The target is the phage gp6-like head-tail connector protein.

Target sequence: MDESLKTEIIESTKEDFPDLSEERITNLLEIILLEIESYNTCKNDISWEKLKSVISEVLYKIIKNESEKTVSSVRRGDTTISYASTTNDVSELLLGYDDLIRRVIGCGGLEFF

Starting binder sequence: HLSASMRRRIIRILEFLIEIAKQYIYENQRLMREFGFKNEFYLENHRILVNIRRRLRDMLRALKAAQ

In silico complex, binder last:
Amino acid sequence: MDESLKTEIIESTKEDFPDLSEERITNLLEIILLEIESYNTCKNDISWEKLKSVISEVLYKIIKNESEKTVSSVRRGDTTISYASTTNDVSELLLGYDDLIRRVIGCGGLEFF
Amino acid sequence: HLSASMRRRIIRILEFLIEIAKQYIYENQRLMREFGFKNEFYLENHRILVNIRRRLRDMLRALKAAQ
């Protein structure tokens, strides 16, 4: 991903969450990029500009989910056990954008047949 | 050509393997966070686990679409 695009996403996120460290925002962004790269089974060049809004929206949502994580852990007195992690949570959020990510990367049409 | 019962069995196996992969991702990420791992081994291990989960989900998606 281009450093200019990455910087743009990080700065926009800092405006939405001014109390969150840039280091944390960067780490969350890298998790999202790693998950998107897992779609790239054919090793195409990824058009990251076309995914900017998806990346930004998922980054926003994952930060909101982390703030709610404290409430969820307080209510964990029941029999439900979850292997919650930021990477697994990002993966779940990206499922809502699955078709778009696959179209942008372009591996799906040739490698699934 | 798979039977309907065999297809359902394979789906349950894939769902189980996905849960195992999520457990390994959780543990590997916890180790990276707790010990501040800058070690290329743990970063590559994390990438491999994410790719394994991706491939399992793609297999499950394809199998469910065939129903």
């Amino acid at each position: 991903m281009d450093e200019s695009l990455k910087t743009e996403i990080i700065e926009s996120t800092k405006e939405d969450f001014p109390d969150l460290s840039e280091e944390r925002i960067t780490n969350l962004l890298e998790i999202i990029l790693l998950e998107i790269e897992s779609y790239n089974t054919c090793k195409n060049d990824i058009s990251w500009e076309k995914l900017k809004s998806v990346i930004s929206e998922v980054l926003y949502k994952i930060i909101k989910n982390e703030s709610e994580k404290t409430v969820s852990s307080v209510r964990r007195g029941d029999t439900t056990i979850s292997y919650a992690s930021t990477t697994n949570d990002v993966s779940e959020l990206l499922l809502g954008y699955d078709d778009l990510i696959r179209r942008v990367i372009g591996c799906g049409g040739l490698e699934f047949f | 050509h798979l039977s309907a019962s065999m297809r359902r069995r394979i789906i349950r196996i894939l769902e189980f393997l996905i849960e195992i992969a999520k457990q390994y991702i959780y543990e590997n990420q916890r180790l990276m966070r707790e010990f501040g791992f800058k070690n290329e081994f743990y970063l590559e291990n994390h990438r491999i686990l994410v790719n394994i989960r991706r491939r399992l989900r793609d297999m499950l998606r394809a199998l469910k679409a065939a129903q």

All structures and effects on binding described here are computed, and none has been measured experimentally.

The binder's Asp58, on helix 2, forms a salt bridge with target Arg102. Should a design with methionine in place of Asp58 be expected to bind worse than the start?

Prediction: Yes, worse, so the start remains the working design. No reliable pose emerges, but a likely cause is that nonpolar methionine cannot pair with the arginine.

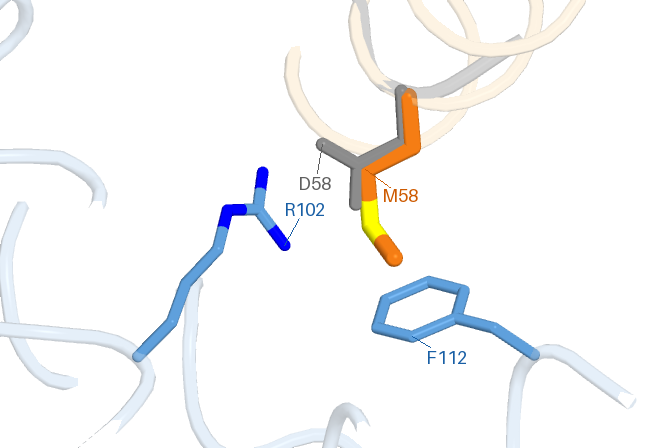
Methionine (orange) in place of Asp58 (gray), laid onto the earlier design's pose, with target Arg102 and Phe112 (blue). Each close-up shows one of several predicted models, with close polar atoms joined by dashes; the text follows the consensus of the predictions, so the two can differ.

On helix 1, the binder's Tyr26 rests against target Ala84. With glutamate in place of Tyr26, is the modelled binding tighter or looser?

Prediction: Looser, and the edit is dropped. The binder's placement becomes uncertain; perhaps this design relies on the ring's packing.

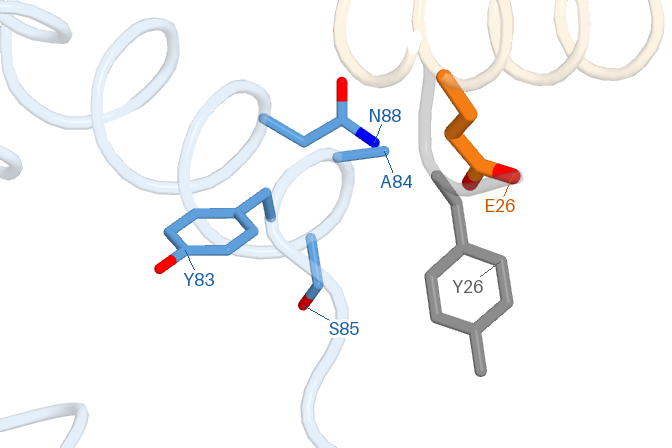
Glutamate in place of Tyr26, with target Tyr83, Ala84, Ser85 and Asn88.

His46, on binder helix 2, touches target Leu34 and Thr87 and hydrogen-bonds to the latter. What consequence does glutamine in place of His46 have?

Prediction: Binding becomes stronger, and this is now the working design. Glutamine keeps the Leu34 contact and the Thr87 bond, while binder Ile25, Gln29 and Val50 gain contacts with target Asn88, Thr86 and Leu34, respectively. A flexible chain may let the helices settle better than a rigid ring does.

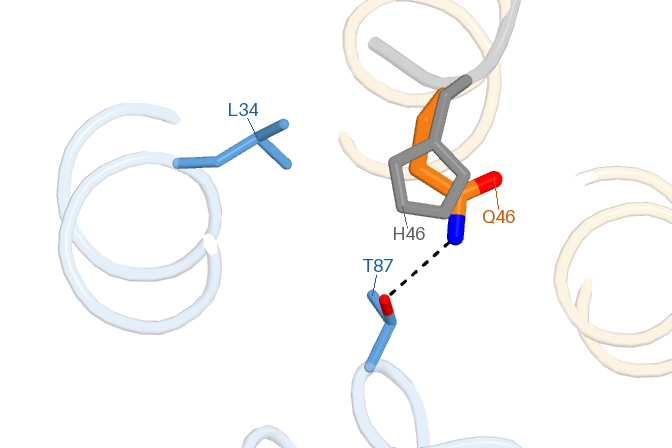
Glutamine in place of His46, with target Leu34 and Thr87.

Arg53, on binder helix 2, forms a salt bridge with target Glu35 and hydrogen bonds with Asn88 and Ser91. Would lysine in place of Arg53 be worth keeping?

Prediction: No, binding declines sharply, and no dependable pose is found. Lysine preserves the charge but probably cannot span these partners as arginine's broad guanidinium group does.

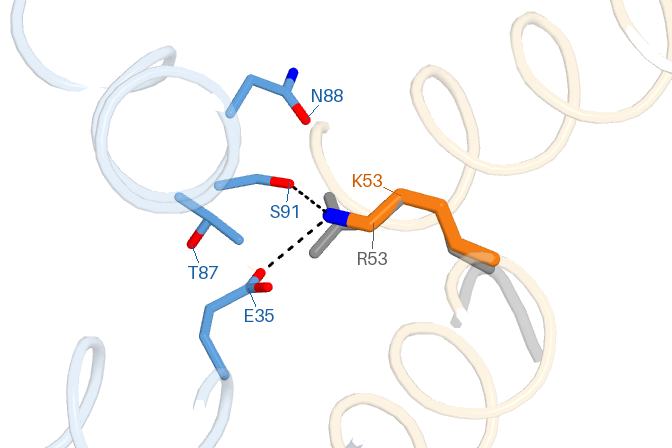
Lysine in place of Arg53, with target Glu35, Asn88 and Ser91.

Ile25, on binder helix 1, lies against target Thr87 and Asn88, while binder Arg53 links target Glu35, Asn88 and Ser91. Is histidine in place of Ile25, together with alanine in place of Arg53, likely to strengthen binding?

Prediction: No, it probably weakens it greatly. The model cannot place the binder with confidence. Lost packing and lost polar bonds could both contribute, and their shares cannot be separated here.

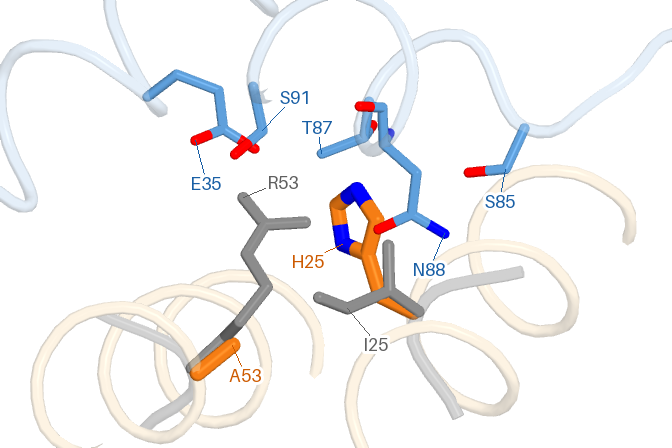
Histidine in place of Ile25 and alanine in place of Arg53, laid onto the earlier design's pose, with target Glu35, Thr87, Asn88 and Ser91.

Near the end of binder helix 2, Arg61 pairs with target Asp98 and Asp99, close to the like charge of Arg102. With lysine in place of Arg61, is predicted binding tightened or loosened?

Prediction: Seemingly neither, and Arg61 stays. Lysine keeps the Asp98 bridge and remains near Arg102, suggesting that the lost Asp99 bridge matters little.

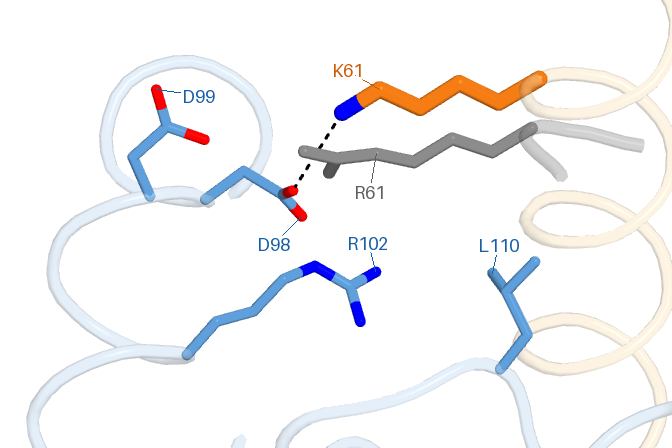
Lysine in place of Arg61, with target Asp98, Asp99 and Arg102.

Arg54, on binder helix 2, pairs with target Glu35, hydrogen-bonds to and leans on Ser38 and Tyr39, and lies near Arg102, the partner of binder Asp58. Should we expect worse binding with asparagine in place of Arg54 and tryptophan in place of Asp58?

Prediction: Yes, far worse than the working design, with no trustworthy pose. Asparagine may be too short for arginine's partners, and tryptophan cannot form a salt bridge, but neither edit can be blamed alone.

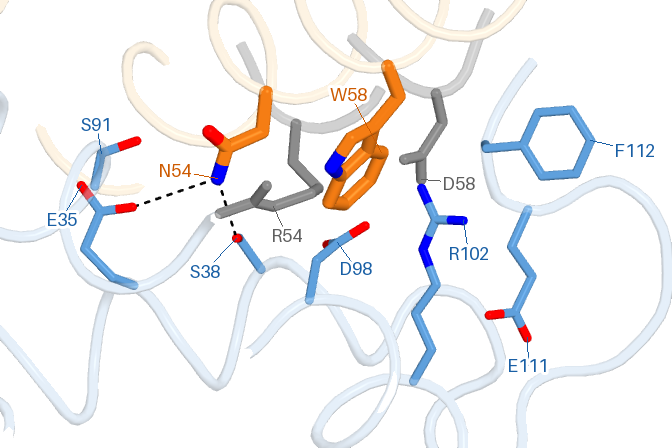
Asparagine in place of Arg54 and tryptophan in place of Asp58, with target Glu35, Ser38 and Arg102.

Binder Arg53 ties together target Glu35, Asn88 and Ser91. Is a design with leucine in place of Arg53 expected to bind more tightly or more loosely?

Prediction: Much more loosely. The arrangement of the complex is left unresolved, presumably because a hydrocarbon side chain offers these polar groups neither charge nor hydrogen bonds.

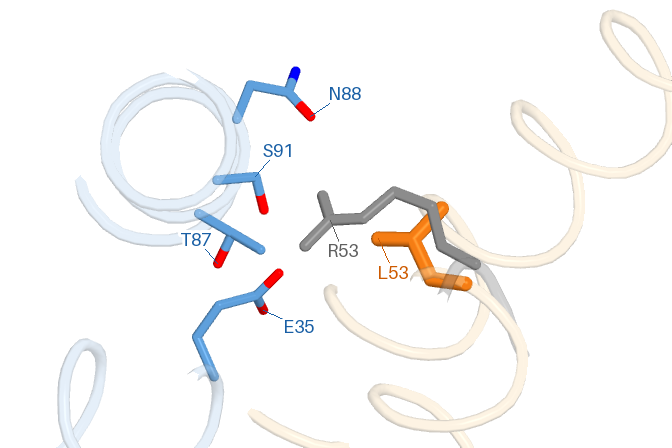
Leucine in place of Arg53, with target Glu35, Asn88 and Ser91.

In the working design, Tyr26 touches target Ser85, and Gln46 touches target Leu34 and hydrogen-bonds to Thr87. What follows from phenylalanine in place of both Tyr26 and Gln46?

Prediction: Binding becomes weaker. Phe26 meets target Tyr83, Ala84 and Ser85, and Phe46 meets target Ile31, Leu34 and Thr87 without the hydrogen bond. However, binder Ile25, Val50 and Arg53 lose their respective contacts with target Asn88, Leu34 and Ser91. The rings may gain local packing at the expense of the overall fit.

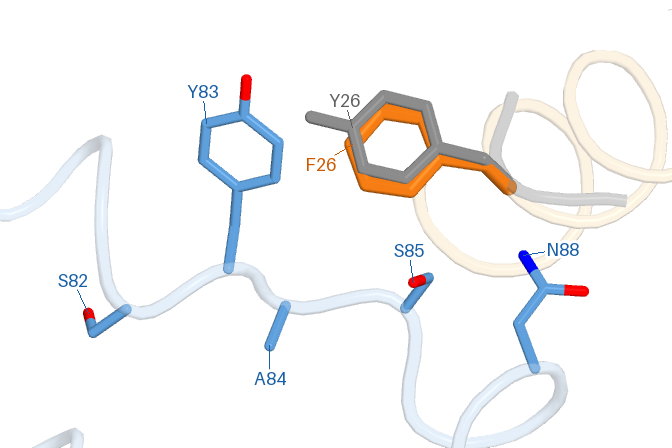
Phenylalanine in place of Tyr26, with target Tyr83, Ala84 and Ser85.

On the binder, Phe16 of helix 1 has no lasting target contact, whereas Val50 of helix 2 sits against target Leu34 and Glu35. Would glutamate in place of Phe16 plus methionine in place of Val50 be worth adopting?

Prediction: No, binding declines steeply, and the pose is uncertain. Methionine may crowd the interface, or glutamate may disturb the binder's own fold; this design cannot distinguish the two.

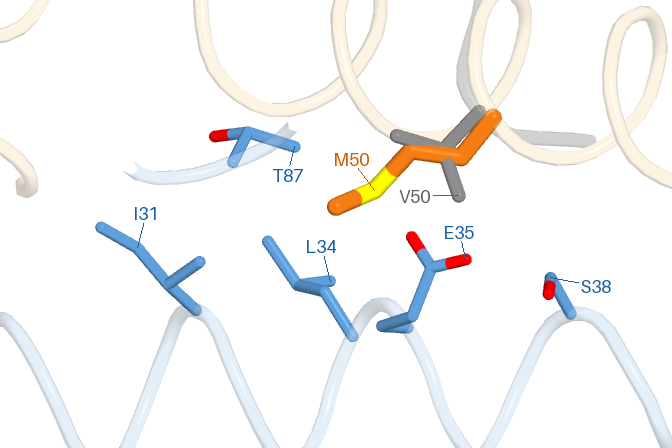
Methionine in place of Val50, with target Ile31, Leu34 and Glu35.

Binder Asp58 still pairs with target Arg102. Is valine in place of Asp58 likely to strengthen binding?

Prediction: No, it probably weakens it severely, and no convincing complex forms in the model. Like methionine, valine leaves the arginine without this polar partner, and its branched shape may also suit the helix poorly.

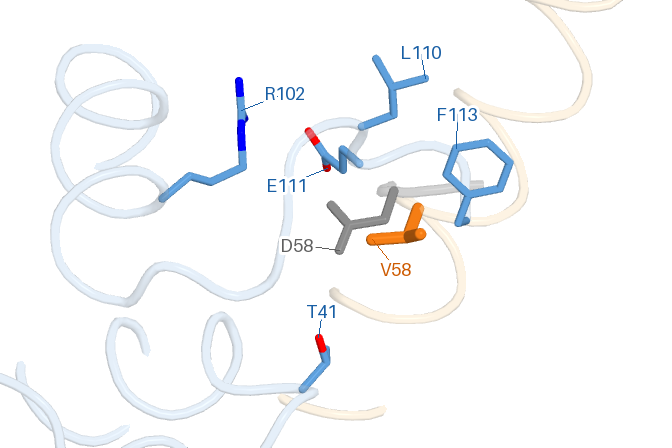
Valine in place of Asp58, with target Thr41, Arg102 and Glu111.

Binder Ile25 nestles against target Thr87 and Asn88. With serine in place of Ile25, is computed binding tightened or loosened?

Prediction: Greatly loosened, by the look of it. There is no reliable pose to inspect, but small, polar serine probably cannot fill the space that isoleucine covers.

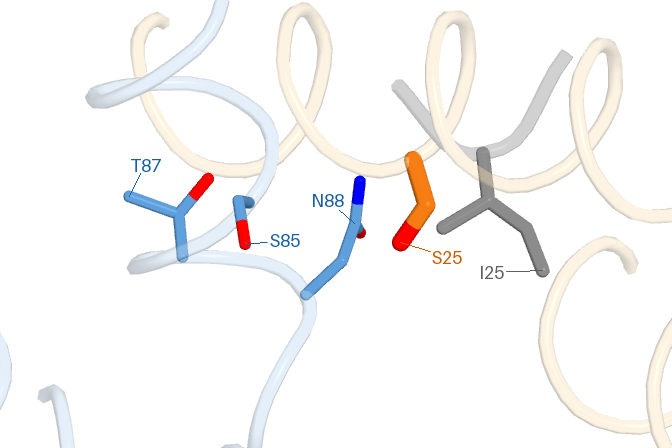
Serine in place of Ile25, with target Ser85, Thr87 and Asn88.

Lys22, on binder helix 1, lies along target Asn88 and shares a backbone hydrogen bond with it. Should aspartate in place of Lys22 be expected to worsen binding?

Prediction: Yes, it is worse than the working design. Aspartate only grazes Asn88. Binder Gln29 gains packing with target Thr87, but binder Ile25, Gln29 and Arg53 lose contacts with target Asn88, Ser85 and Ser91, respectively. Lysine's long chain may help seat this stretch of the target.

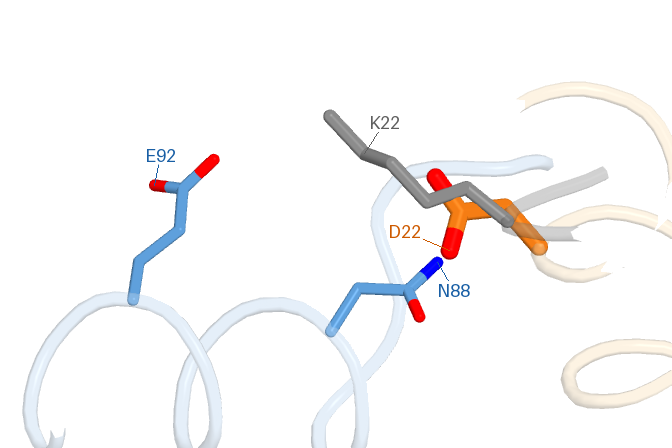
Aspartate in place of Lys22, with target Asn88 and Glu92.

Binder Arg53 reaches target Glu35, Asn88 and Ser91. Does valine in place of Arg53 make the modelled binding tighter or looser?

Prediction: Far looser, with no settled placement. Together with lysine and leucine, this suggests that the site needs arginine's combination of reach, charge and hydrogen-bond donors.

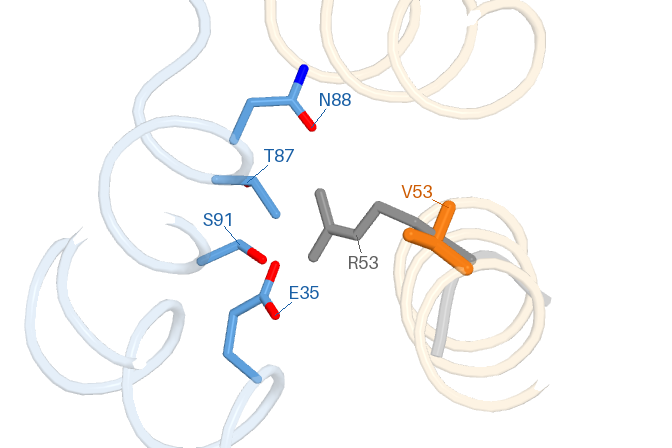
Valine in place of Arg53, laid onto the earlier design's pose, with target Glu35, Asn88 and Ser91.

With Gln46 present, the binder's Tyr26 rests on target Ser85. What consequence does glutamate in place of Tyr26 have in this setting?

Prediction: Binding becomes stronger, and Glu26 joins the working design. Glutamate still touches Ser85, while binder Gln29 trades its hydrogen bond to Ser85 for one to the backbone of target Tyr83. The same edit fares worse alongside His46, so its effect appears to depend on context; the contacts do not fully explain the reversal.

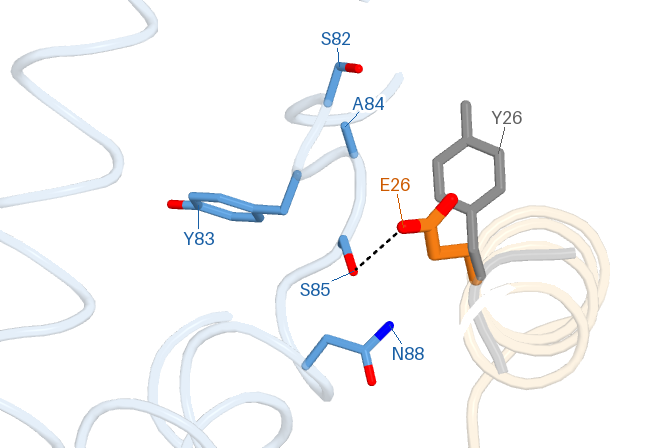
Glutamate in place of Tyr26, with target Tyr83, Ala84 and Ser85.

Arg33, on binder helix 1, lies against target Tyr83 and hydrogen-bonds to its backbone, while binder Gln46 touches target Leu34 and bonds to Thr87. Would glutamate in place of Arg33 and methionine in place of Gln46 be worth keeping?

Prediction: Yes, binding improves greatly, and both enter the working design. Glu33 forms a salt bridge with target Arg24, and Met46 fits against Leu34 and Thr87. Binder Gln29 and Arg30 gain contact with target Ala84, and binder Arg55 bonds to the backbone of target Ser38. Gln29 loses its bond to target Thr86, and binder Arg54 is no longer near target Arg102. Better charge pairing and flexible nonpolar packing may both help, though neither edit is tested alone.

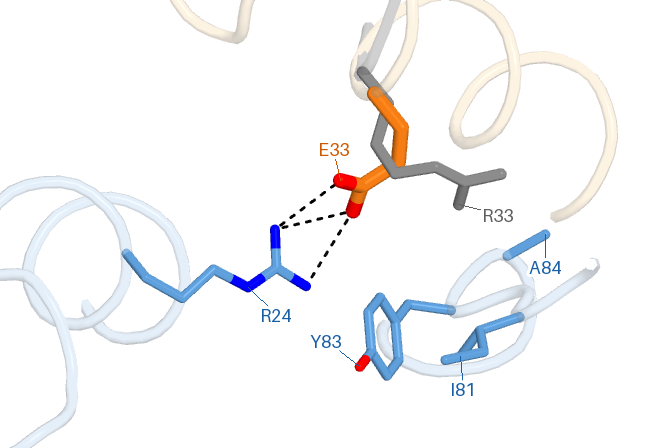
Glutamate in place of Arg33, with target Arg24, Tyr83 and Ala84.

The new working design retains the salt bridge from Asp58 to target Arg102. Is serine in place of Asp58 likely to strengthen binding?

Prediction: No, it probably weakens it. Serine touches and hydrogen-bonds to target Glu111 instead, and binder Arg55 loses its bond to target Ser38. Although polar, serine may be too short to engage Arg102.

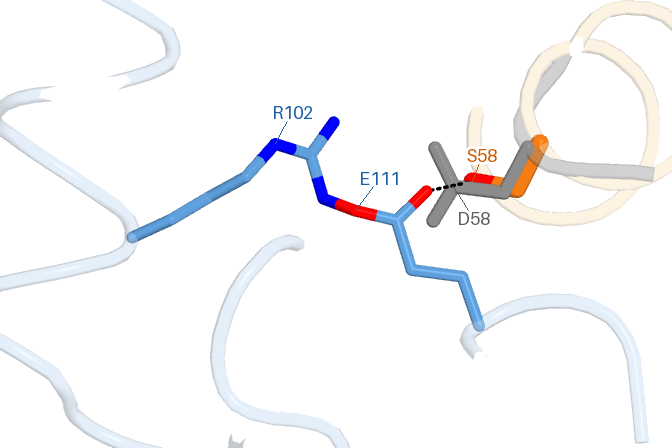
Serine in place of Asp58, with target Arg102 and Glu111.

With asparagine in place of Asp58, the binder's partner for target Arg102, is predicted binding tightened or loosened?

Prediction: Seemingly neither, so Asp58 stays. Asparagine hydrogen-bonds to Arg102 and to the backbone of target Glu111, a residue it also rests against, while binder Arg55 loses contact with target Ser38 and Thr41. A polar link to Arg102 appears to matter more than the negative charge itself.

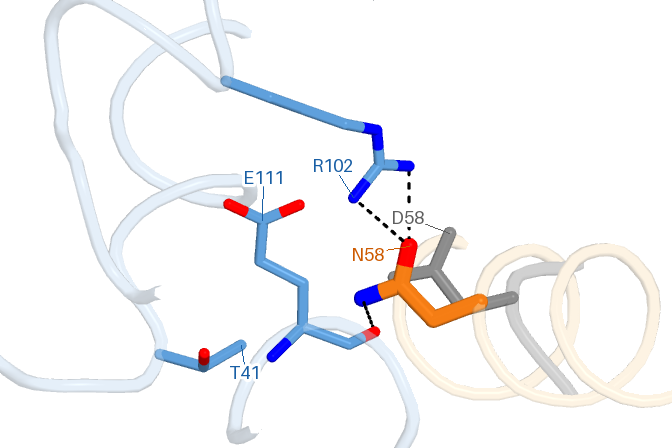
Asparagine in place of Asp58, with target Thr41, Arg102 and Glu111.

Binder Val50 is tucked against target Leu34 and Glu35. Should methionine in place of Val50, on its own, be expected to worsen binding?

Prediction: Yes, it is worse than the working design. Methionine touches the same residues, and binder Arg47 gains contact with Leu34. However, binder Met46, Asn51 and Arg53 lose their respective contacts with target Leu34, Ser38 and Ser91, and binder Arg54 again approaches target Arg102. The longer side chain probably nudges helix 2 out of position.

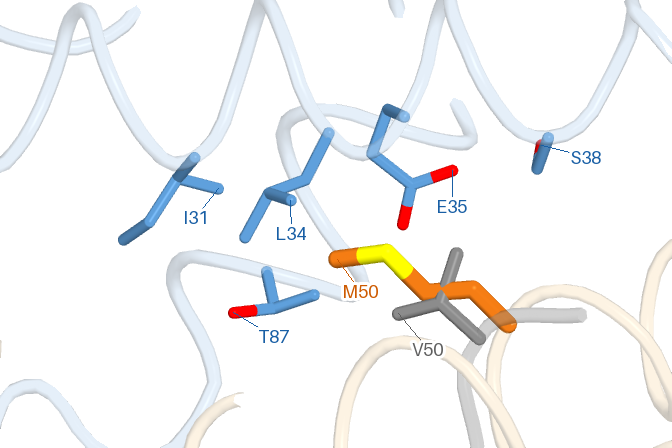
Methionine in place of Val50, with target Leu34, Glu35 and Ser38.

The best design overall carries glutamate in place of Tyr26, glutamate in place of Arg33 and methionine in place of His46. It is predicted to bind far better than the start, with a confidently modelled interface.

Final binder sequence: HLSASMRRRIIRILEFLIEIAKQYIEENQRLMEEFGFKNEFYLENMRILVNIRRRLRDMLRALKAAQ

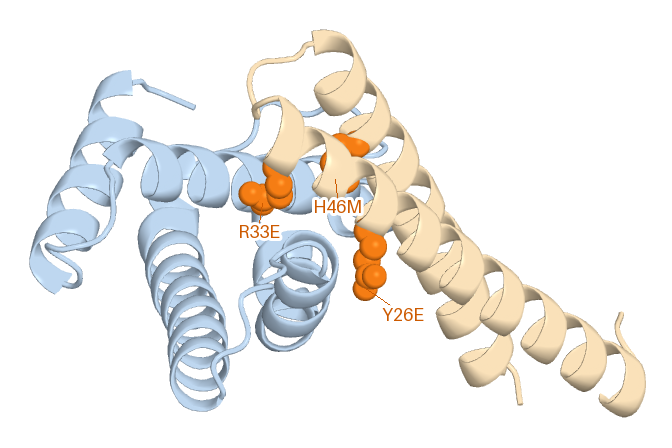
The whole final complex, with the target pale blue, the binder pale orange and the side chains that differ from the start as orange spheres.

Against this target, the predictions favor a binder whose helix 2 supplies a polar network: Arg53 for target Glu35, Asn88 and Ser91, and aspartate or asparagine at 58 for target Arg102. Binder Arg54 engages target Glu35, Ser38 and Tyr39, and binder Arg57 engages target Ser91 and Glu92, although the former is never edited alone and the latter never at all. Either arginine or lysine at 61 serves target Asp98.

For packing, they favor the binder's long Lys22 and bulky, nonpolar Ile25 beside target Asn88, and compact Val50 against target Leu34 and Glu35. A flexible chain suits binder position 46, with the best result from methionine combined with Glu33 facing target Arg24. Glutamate at 26 helps only once His46 has been replaced. The predictions argue against replacing the binder's Arg53, even with lysine, putting short polar residues at 22 or 25, lengthening 50 to methionine, pairing phenylalanines at 26 and 46, or placing serine or a nonpolar residue at 58.